Side-chain requirements of a minibinder against an HMA domain-containing protein

The surface that the binder covers is a stretch of β-strands and adjoining loops, where exposed tyrosine, leucine and threonine side chains are bordered by lysines, asparagines and a glutamate. It belongs to an HMA domain-containing protein from a marine metagenome. Every structure and binding effect described here comes from computation rather than experiment.

Target sequence: MNQILYVFLLFSIAGCGIPETFLGSSNPNIYTEKIDLPTVQCSACQQTITEGLKELEGVQTTYVNLNEEKVLVKYDKTRITLGDLKQTIGKLGYQAGDAPADEEAYNNLPGCCKLPEDR

Starting 81-residue minibinder: GGEEEEEEEIMENLKFDFIEALVESPDVKEVAEEYKEKFRKAKFSKSIVKRQMKKMRKLLLDFLDDEEDVDEIMDIFADLQ

Backbone model:
Amino acid sequence: MNQILYVFLLFSIAGCGIPETFLGSSNPNIYTEKIDLPTVQCSACQQTITEGLKELEGVQTTYVNLNEEKVLVKYDKTRITLGDLKQTIGKLGYQAGDAPADEEAYNNLPGCCKLPEDR
Amino acid sequence: GGEEEEEEEIMENLKFDFIEALVESPDVKEVAEEYKEKFRKAKFSKSIVKRQMKKMRKLLLDFLDDEEDVDEIMDIFADLQ
């Protein structure tokens, strides 16, 4: 069964008529989620969150907007969960949706990354 | 300087809202037409539009799996310059 399917696909590729859409499989486990970041303040926060999430296995893309106080994260839910993403952001010192920031990590942030009342 | 920084912030907000709308919608063309009008109504300077449209293609490729959808969006946005 797999040998026949493999040979068929190779044969079709040799035909030069194969649409690009047949070369990849859609992966239903890839999600883009929006996470609220109510305590982000500056571009340093944005860079820290982006780099911290990018290091996680299963995270493909991040896009932080400081003014909207949100991040879009494209990730593989079979490798990492939304809860893990929020926990990672919390360990960086930022609240993530309803998940609290780690207090020590928040207190160790640069002044520009803290809420105005804590500066 | 603060006027240009504010304009860039508004642009970034619109870009973010656009990407969010794209990932939530099955109709890429409808969303792109809606946001083309939003970008136009904001009356951004030509230099900001030119710079940000160069970045837009990469941003779309990061979130959309179908490059033909990205090409269609960029064609719709061509009028923004």

Initially, binder helix 1 lays Phe16 and Ile19 against target Tyr63 and Leu72, while helix 3 contributes Leu59 and Phe63. Each candidate carries swaps in the binder and is compared with the parent sequence, the best design so far.

Introduce Phe16Asp/Leu59Lys and the result is a steep decline in predicted binding. In the parent, both residues rest on target Tyr63, and Phe16 also reaches Leu72. The candidate cannot be placed reliably, plausibly because burying charges on this hydrophobic patch is costly.

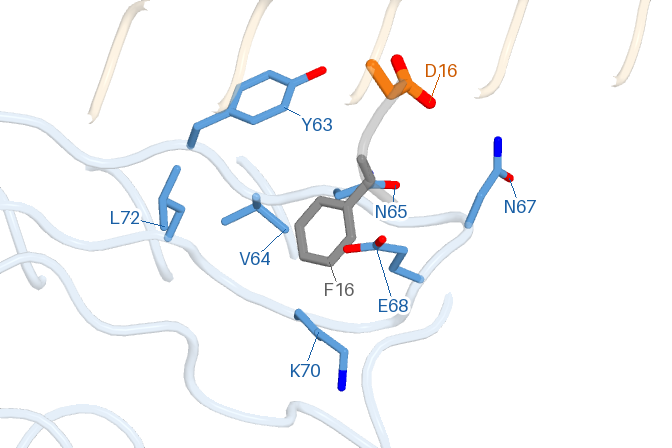
Phe16Asp near target Tyr63, Asn65 and Leu72, with the old side chain gray, the new one orange and target residues blue. Each close-up shows one of several predicted models, with close polar atoms joined by dashes; some don't hold up in repeat predictions, and the text doesn't count them.

For Leu59Thr/Asp65Leu, the computed call is much worse. Thr59 still meets target Tyr63, but binder loop position 65 trades its salt bridge to target Lys74 for contact with Ser26. Either the lost charge pair or the smaller, more polar threonine could be responsible.

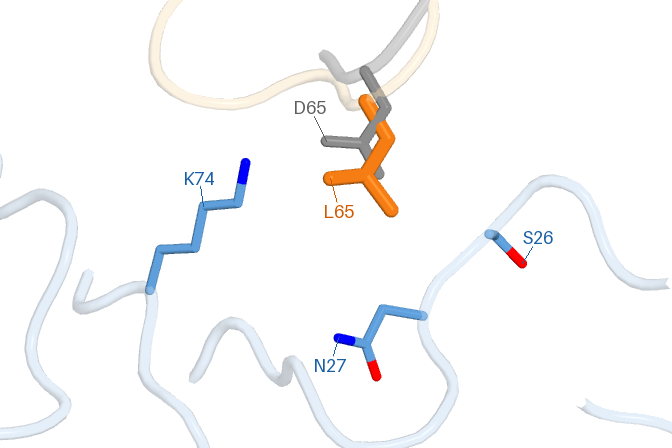
Asp65Leu near target Ser26, Asn27 and Lys74.

Introduced into helix 1, Glu9Met/Asn13Leu gives a predicted affinity that is severely compromised. Both new side chains lie against target Asn67, but leucine cannot reproduce the hydrogen bond from Asn13 to target Asn65. Nonpolar contact seems a poor substitute at this polar edge.

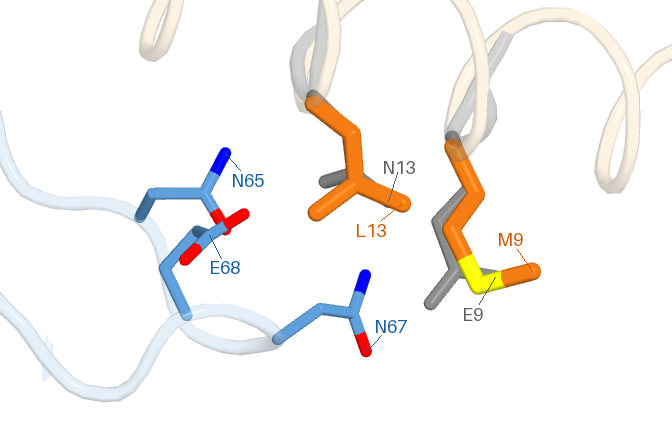
Asn13Leu and Glu9Met near target Asn65, Asn67 and Glu68, with the old binder superposed on the new pose.

Introduce Asn13Val/Phe16Met and modelled binding falls sharply. No dependable complex emerges. Valine lacks the amide that bonds to target Asn65, and flexible methionine probably replaces the flat ring poorly against target Tyr63 and Leu72.

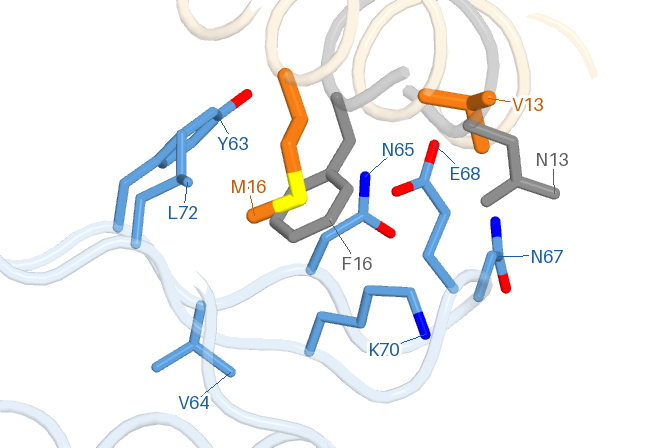
Phe16Met and Asn13Val near target Tyr63, Asn65 and Leu72.

For Glu9Arg/Glu20Asp, the predicted call is better. Arg9 settles against target Asn67, which the glutamate only grazed. Further along helix 1, the shorter Asp20 keeps the salt bridge to target Lys34 and adds contact with Leu72. Either may explain the gain, and both enter the parent sequence.

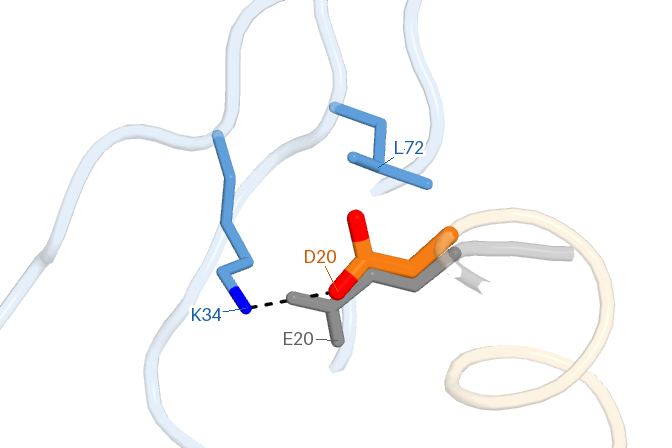
Glu20Asp beside target Lys34 and Leu72.

Introduced into this new parent, Lys15Met/Asp62Glu greatly reduces the expected affinity. Position 15, on helix 1, only brushes target Tyr63 with either side chain, while Glu62, on helix 3, gains a hydrogen bond to target Thr61. Binder Asn13 loses touch with target Glu68, but the contacts hardly explain so large a loss.

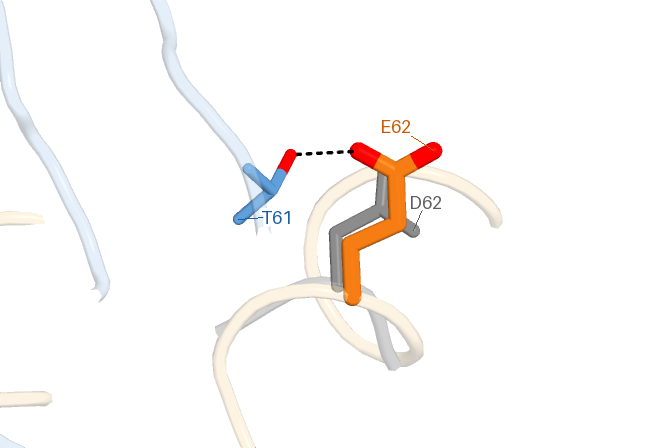
Asp62Glu beside target Thr61.

Introduce Leu59Ile/Asp65Gly and what follows is a large drop in predicted binding, with no trustworthy placement of the binder. Glycine removes the salt bridge to target Lys74, and β-branched isoleucine may fit poorly against target Tyr63. Their effects cannot be separated.

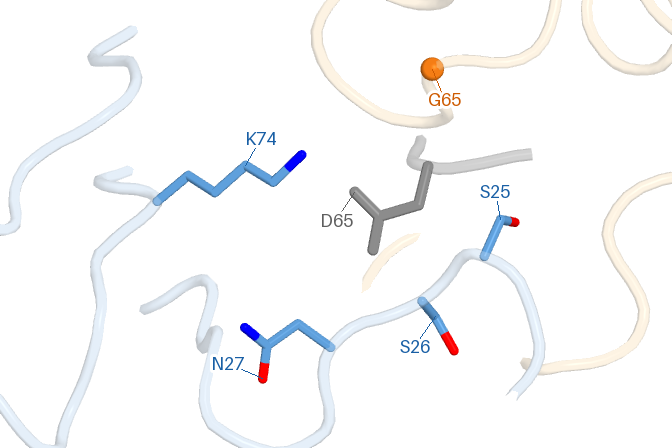
Asp65Gly near target Ser26 and Lys74, with the candidate superposed on the parent's pose.

For Lys58Arg/Glu72Gln, the computed call is no real difference. These binder positions, on helices 3 and 4, make no lasting contact with the target before or after, and the parent sequence is retained.

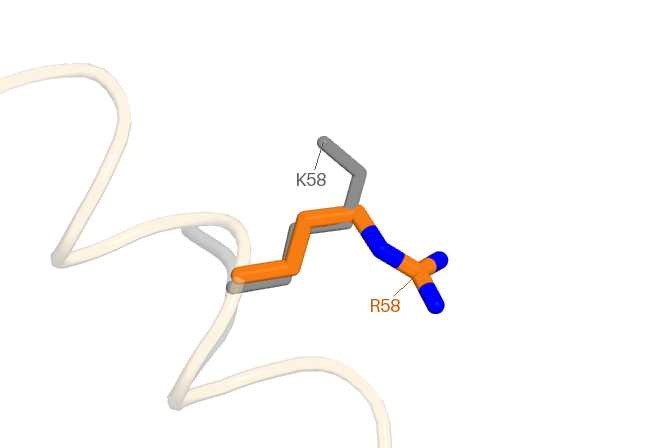
Lys58Arg, with no target residue close enough to draw.

Introduced into the binder, Asn13His/Asp20Thr leaves the predicted affinity much weaker. His13 hydrogen-bonds to target Glu68 instead of Asn65. Thr20 still touches target Lys34, but without the salt bridge or the Leu72 contact. The new bond apparently cannot repay these losses.

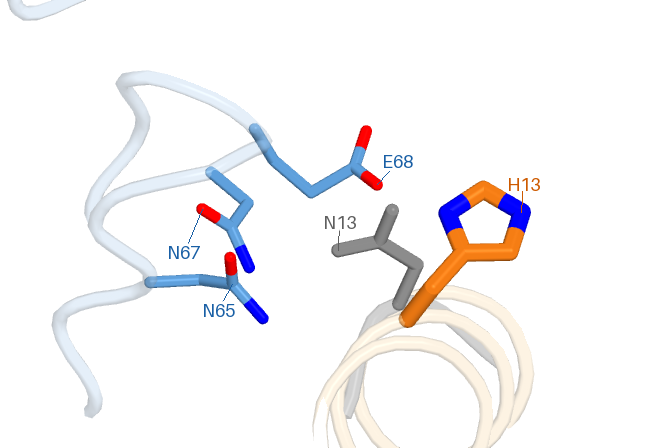
Asn13His near target Asn65, Asn67 and Glu68.

Introduce Arg9Trp/Asp65Asn and computed binding declines steeply. Trp9 keeps the contact with target Asn67, and Asn65 holds target Lys74 by a hydrogen bond in place of a salt bridge. A bulky ring on a polar loop may be unfavorable, as may the loss of either charge.

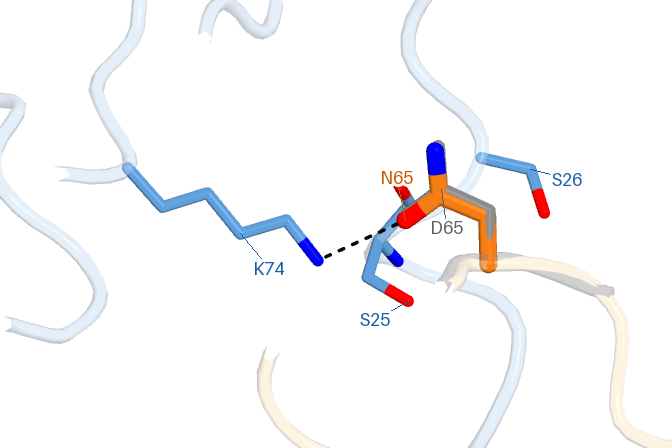
Asp65Asn near target Ser25, Ser26 and Lys74, with the old binder superposed on the new pose.

For Lys15Met/Asp20Met, the predicted call is worse. Met15 stays at the fringe of target Tyr63, and Met20 preserves contact with target Lys34 and Leu72 but cannot pair with the lysine's charge. That may contribute, although binder Glu12 also loses a backbone hydrogen bond with target Asn65.

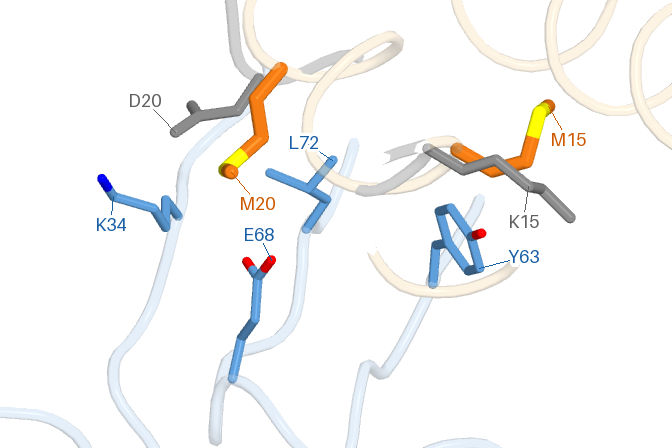
Asp20Met and Lys15Met near target Lys34, Tyr63 and Leu72.

Introduced together, Asp17Pro/Phe63Trp gives a modelled affinity that is compromised. Trp63 extends the old ring's contacts to target Thr62 and Val73, and Pro17 removes a negative charge near target Glu68. Both look helpful, but proline lacks the backbone hydrogen that a helix needs and may distort helix 1, whose Arg9 leaves target Asn67.

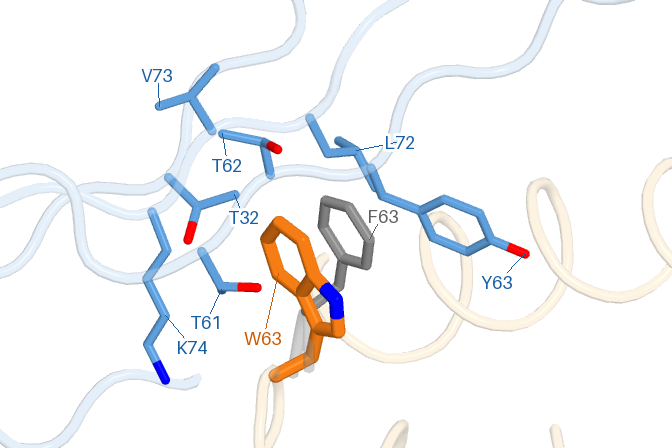
Phe63Trp among target Thr32, Thr61, Tyr63, Leu72 and Lys74.

Introduce Glu12Val/Phe16Val and predicted binding deteriorates greatly, leaving no reliable bound structure. In the parent, Glu12 makes a backbone hydrogen bond with target Asn65, and Phe16 spans target Tyr63, Lys70, Val71 and Leu72. Valine is probably too short to cover that surface, and it also suits helices poorly.

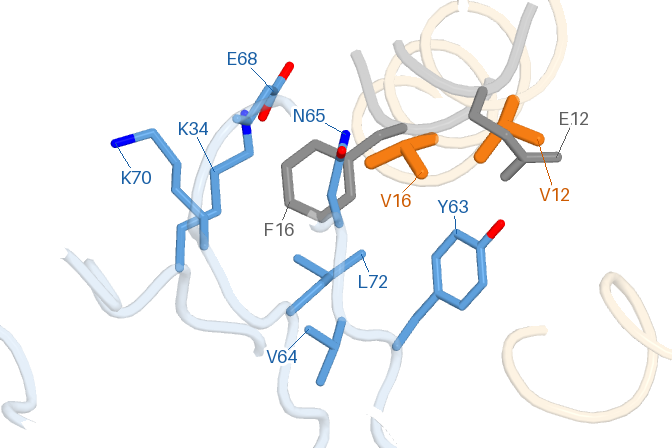
Phe16Val and Glu12Val near target Tyr63, Asn65, Lys70 and Leu72.

For Lys15Met/Asp65Gly, the computed call is far worse. Gly65 gives up the salt bridge to target Lys74, and binder Phe16 slips off target Val71. Met15 again only skims target Tyr63, yet its recurrence in weaker candidates makes it a suspect too.

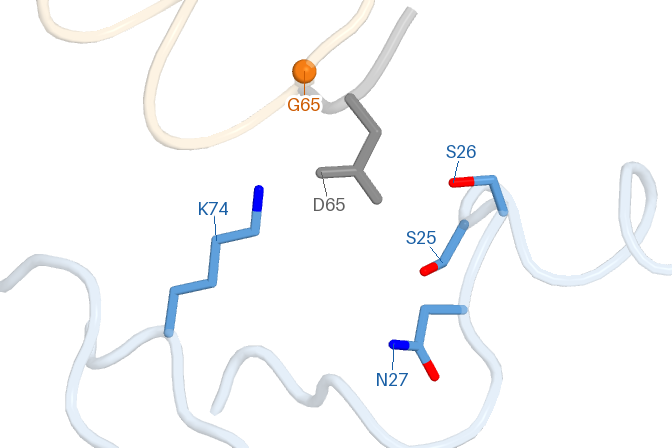
Asp65Gly near target Ser25, Ser26, Asn27 and Lys74.

Introduced into the binder, Glu24Lys/Glu33Arg gives a predicted affinity that is improved. Neither glutamate had a stable target partner. Arg33, on helix 2, still has none, and Lys24, on helix 1, sits near the like charge of target Lys34. Binder Phe16 gains contact with that lysine, but the swapped residues' own contacts do not explain the benefit. Both swaps join the parent sequence.

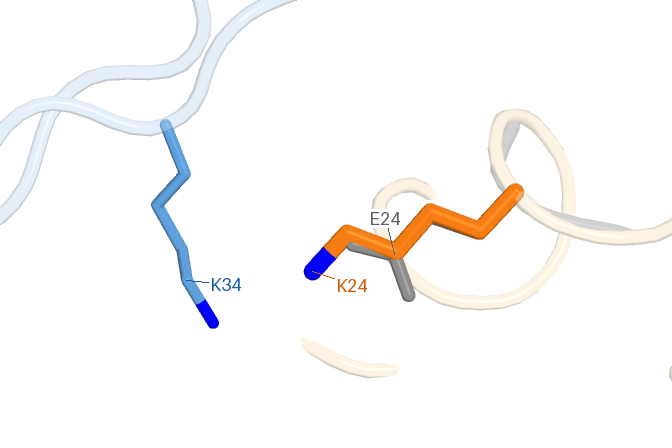
Glu24Lys beside target Lys34.

Introduce Asn13Phe/Asp20Val and expected binding drops a long way. Phe13 forfeits the hydrogen bonds that Asn13 now makes to target Asn65 and Asn67, and Val20 keeps target Leu72 but loses Lys34. Hydrophobic side chains again seem unable to replace these polar pairings.

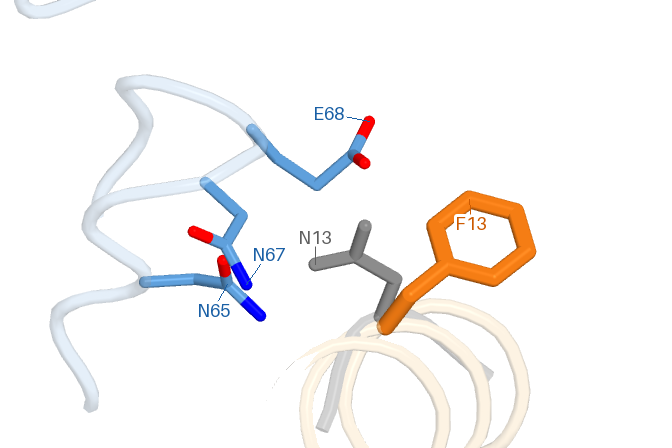
Asn13Phe near target Asn65, Asn67 and Glu68.

For Asp62Glu/Asp65Gly, the predicted call is essentially no difference, so the parent stands. Glu62 adds a hydrogen bond to target Thr61, while Gly65 loses the salt bridge to target Lys74. These changes may cancel. Alternatively, both are mild, and their earlier losses alongside Lys15Met owe more to that swap, although the parent has since changed.

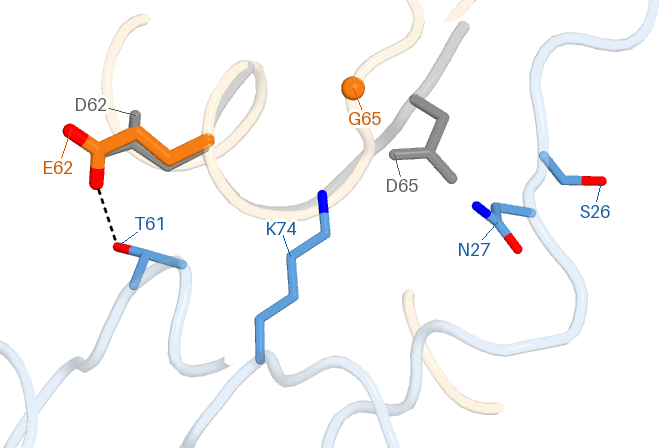
Asp62Glu and Asp65Gly near target Ser26, Thr61 and Lys74.

Introduced into helix 1, Phe16Tyr/Asp17Asn severely lowers the computed affinity. Asn17 removes a like charge near target Glu68. Tyr16 stays on target Tyr63 and Leu72, but loses Lys34 and Val71 and meets Glu68, suggesting that the added hydroxyl shifts the ring unfavorably.

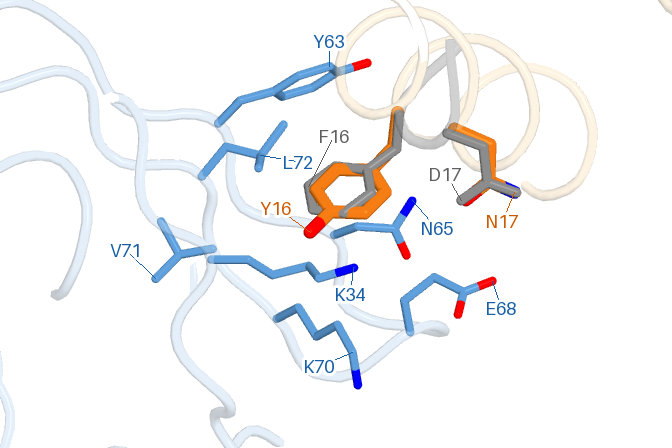
Phe16Tyr and Asp17Asn near target Lys34, Tyr63, Glu68 and Val71.

Introduce Glu12Pro/Lys24Met and the prediction is a large decline in binding. Pro12 loses the glutamate's hydrogen bond to target Tyr63 and may disturb helix 1. Met24 removes the positive charge near target Lys34, but binder Phe16 also loses contact with that lysine.

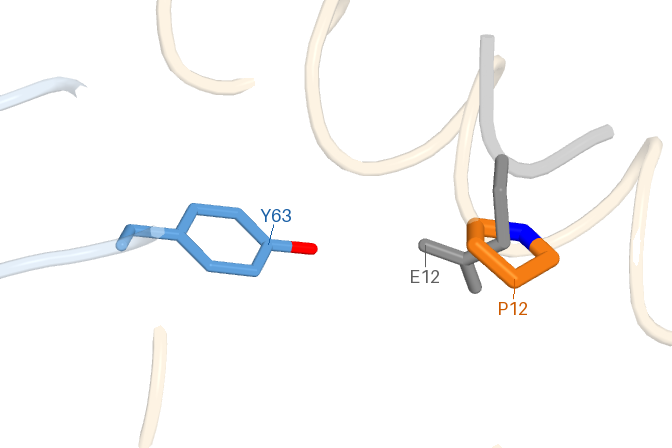
Glu12Pro beside target Tyr63.

The best design overall carries Glu9Arg/Glu20Asp/Glu24Lys/Glu33Arg. Its interface is modelled with confidence, and it is predicted to bind far better than the starting design.

Final sequence: GGEEEEEERIMENLKFDFIDALVKSPDVKEVAREYKEKFRKAKFSKSIVKRQMKKMRKLLLDFLDDEEDVDEIMDIFADLQ

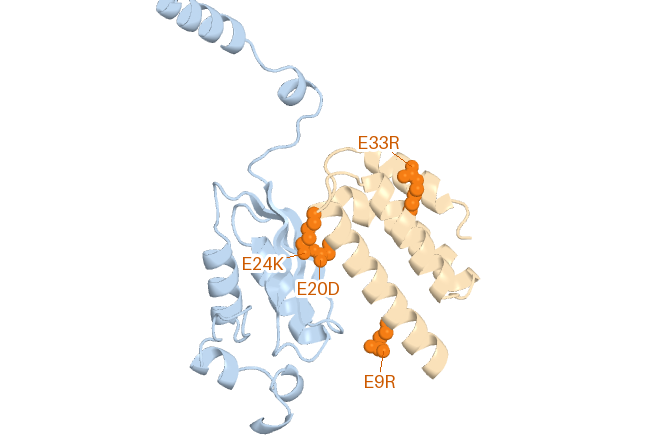
The final complex, with the target pale blue, the binder pale orange and side chains that differ from the start as orange spheres.

The predictions favor a hydrophobic center in which binder Phe16, Ile19, Leu59 and Phe63 cover the patch around target Tyr63 and Leu72, with binder Val23 on target Thr32. Around it they favor matched polar groups: Glu12 bonding to target Tyr63, the small amide of Asn13 to target Asn65 and Asn67, and the short acid Asp20 to target Lys34, with Arg9 against target Asn67. Binder Asp62 and Asp65 engage target Thr61 and Lys74, although glutamate and glycine together serve about equally well. Basic residues at binder positions 24 and 33 are favored as a pair, and Lys15 appears worth keeping, for reasons the contacts leave open.

Because every swap comes with a partner, these preferences remain inferences. Within that limit, the predictions argue against replacing the Phe16 ring, putting proline in helix 1, bringing charge into the hydrophobic center, or trading the polar bonds of binder positions 13 and 20 for nonpolar contact.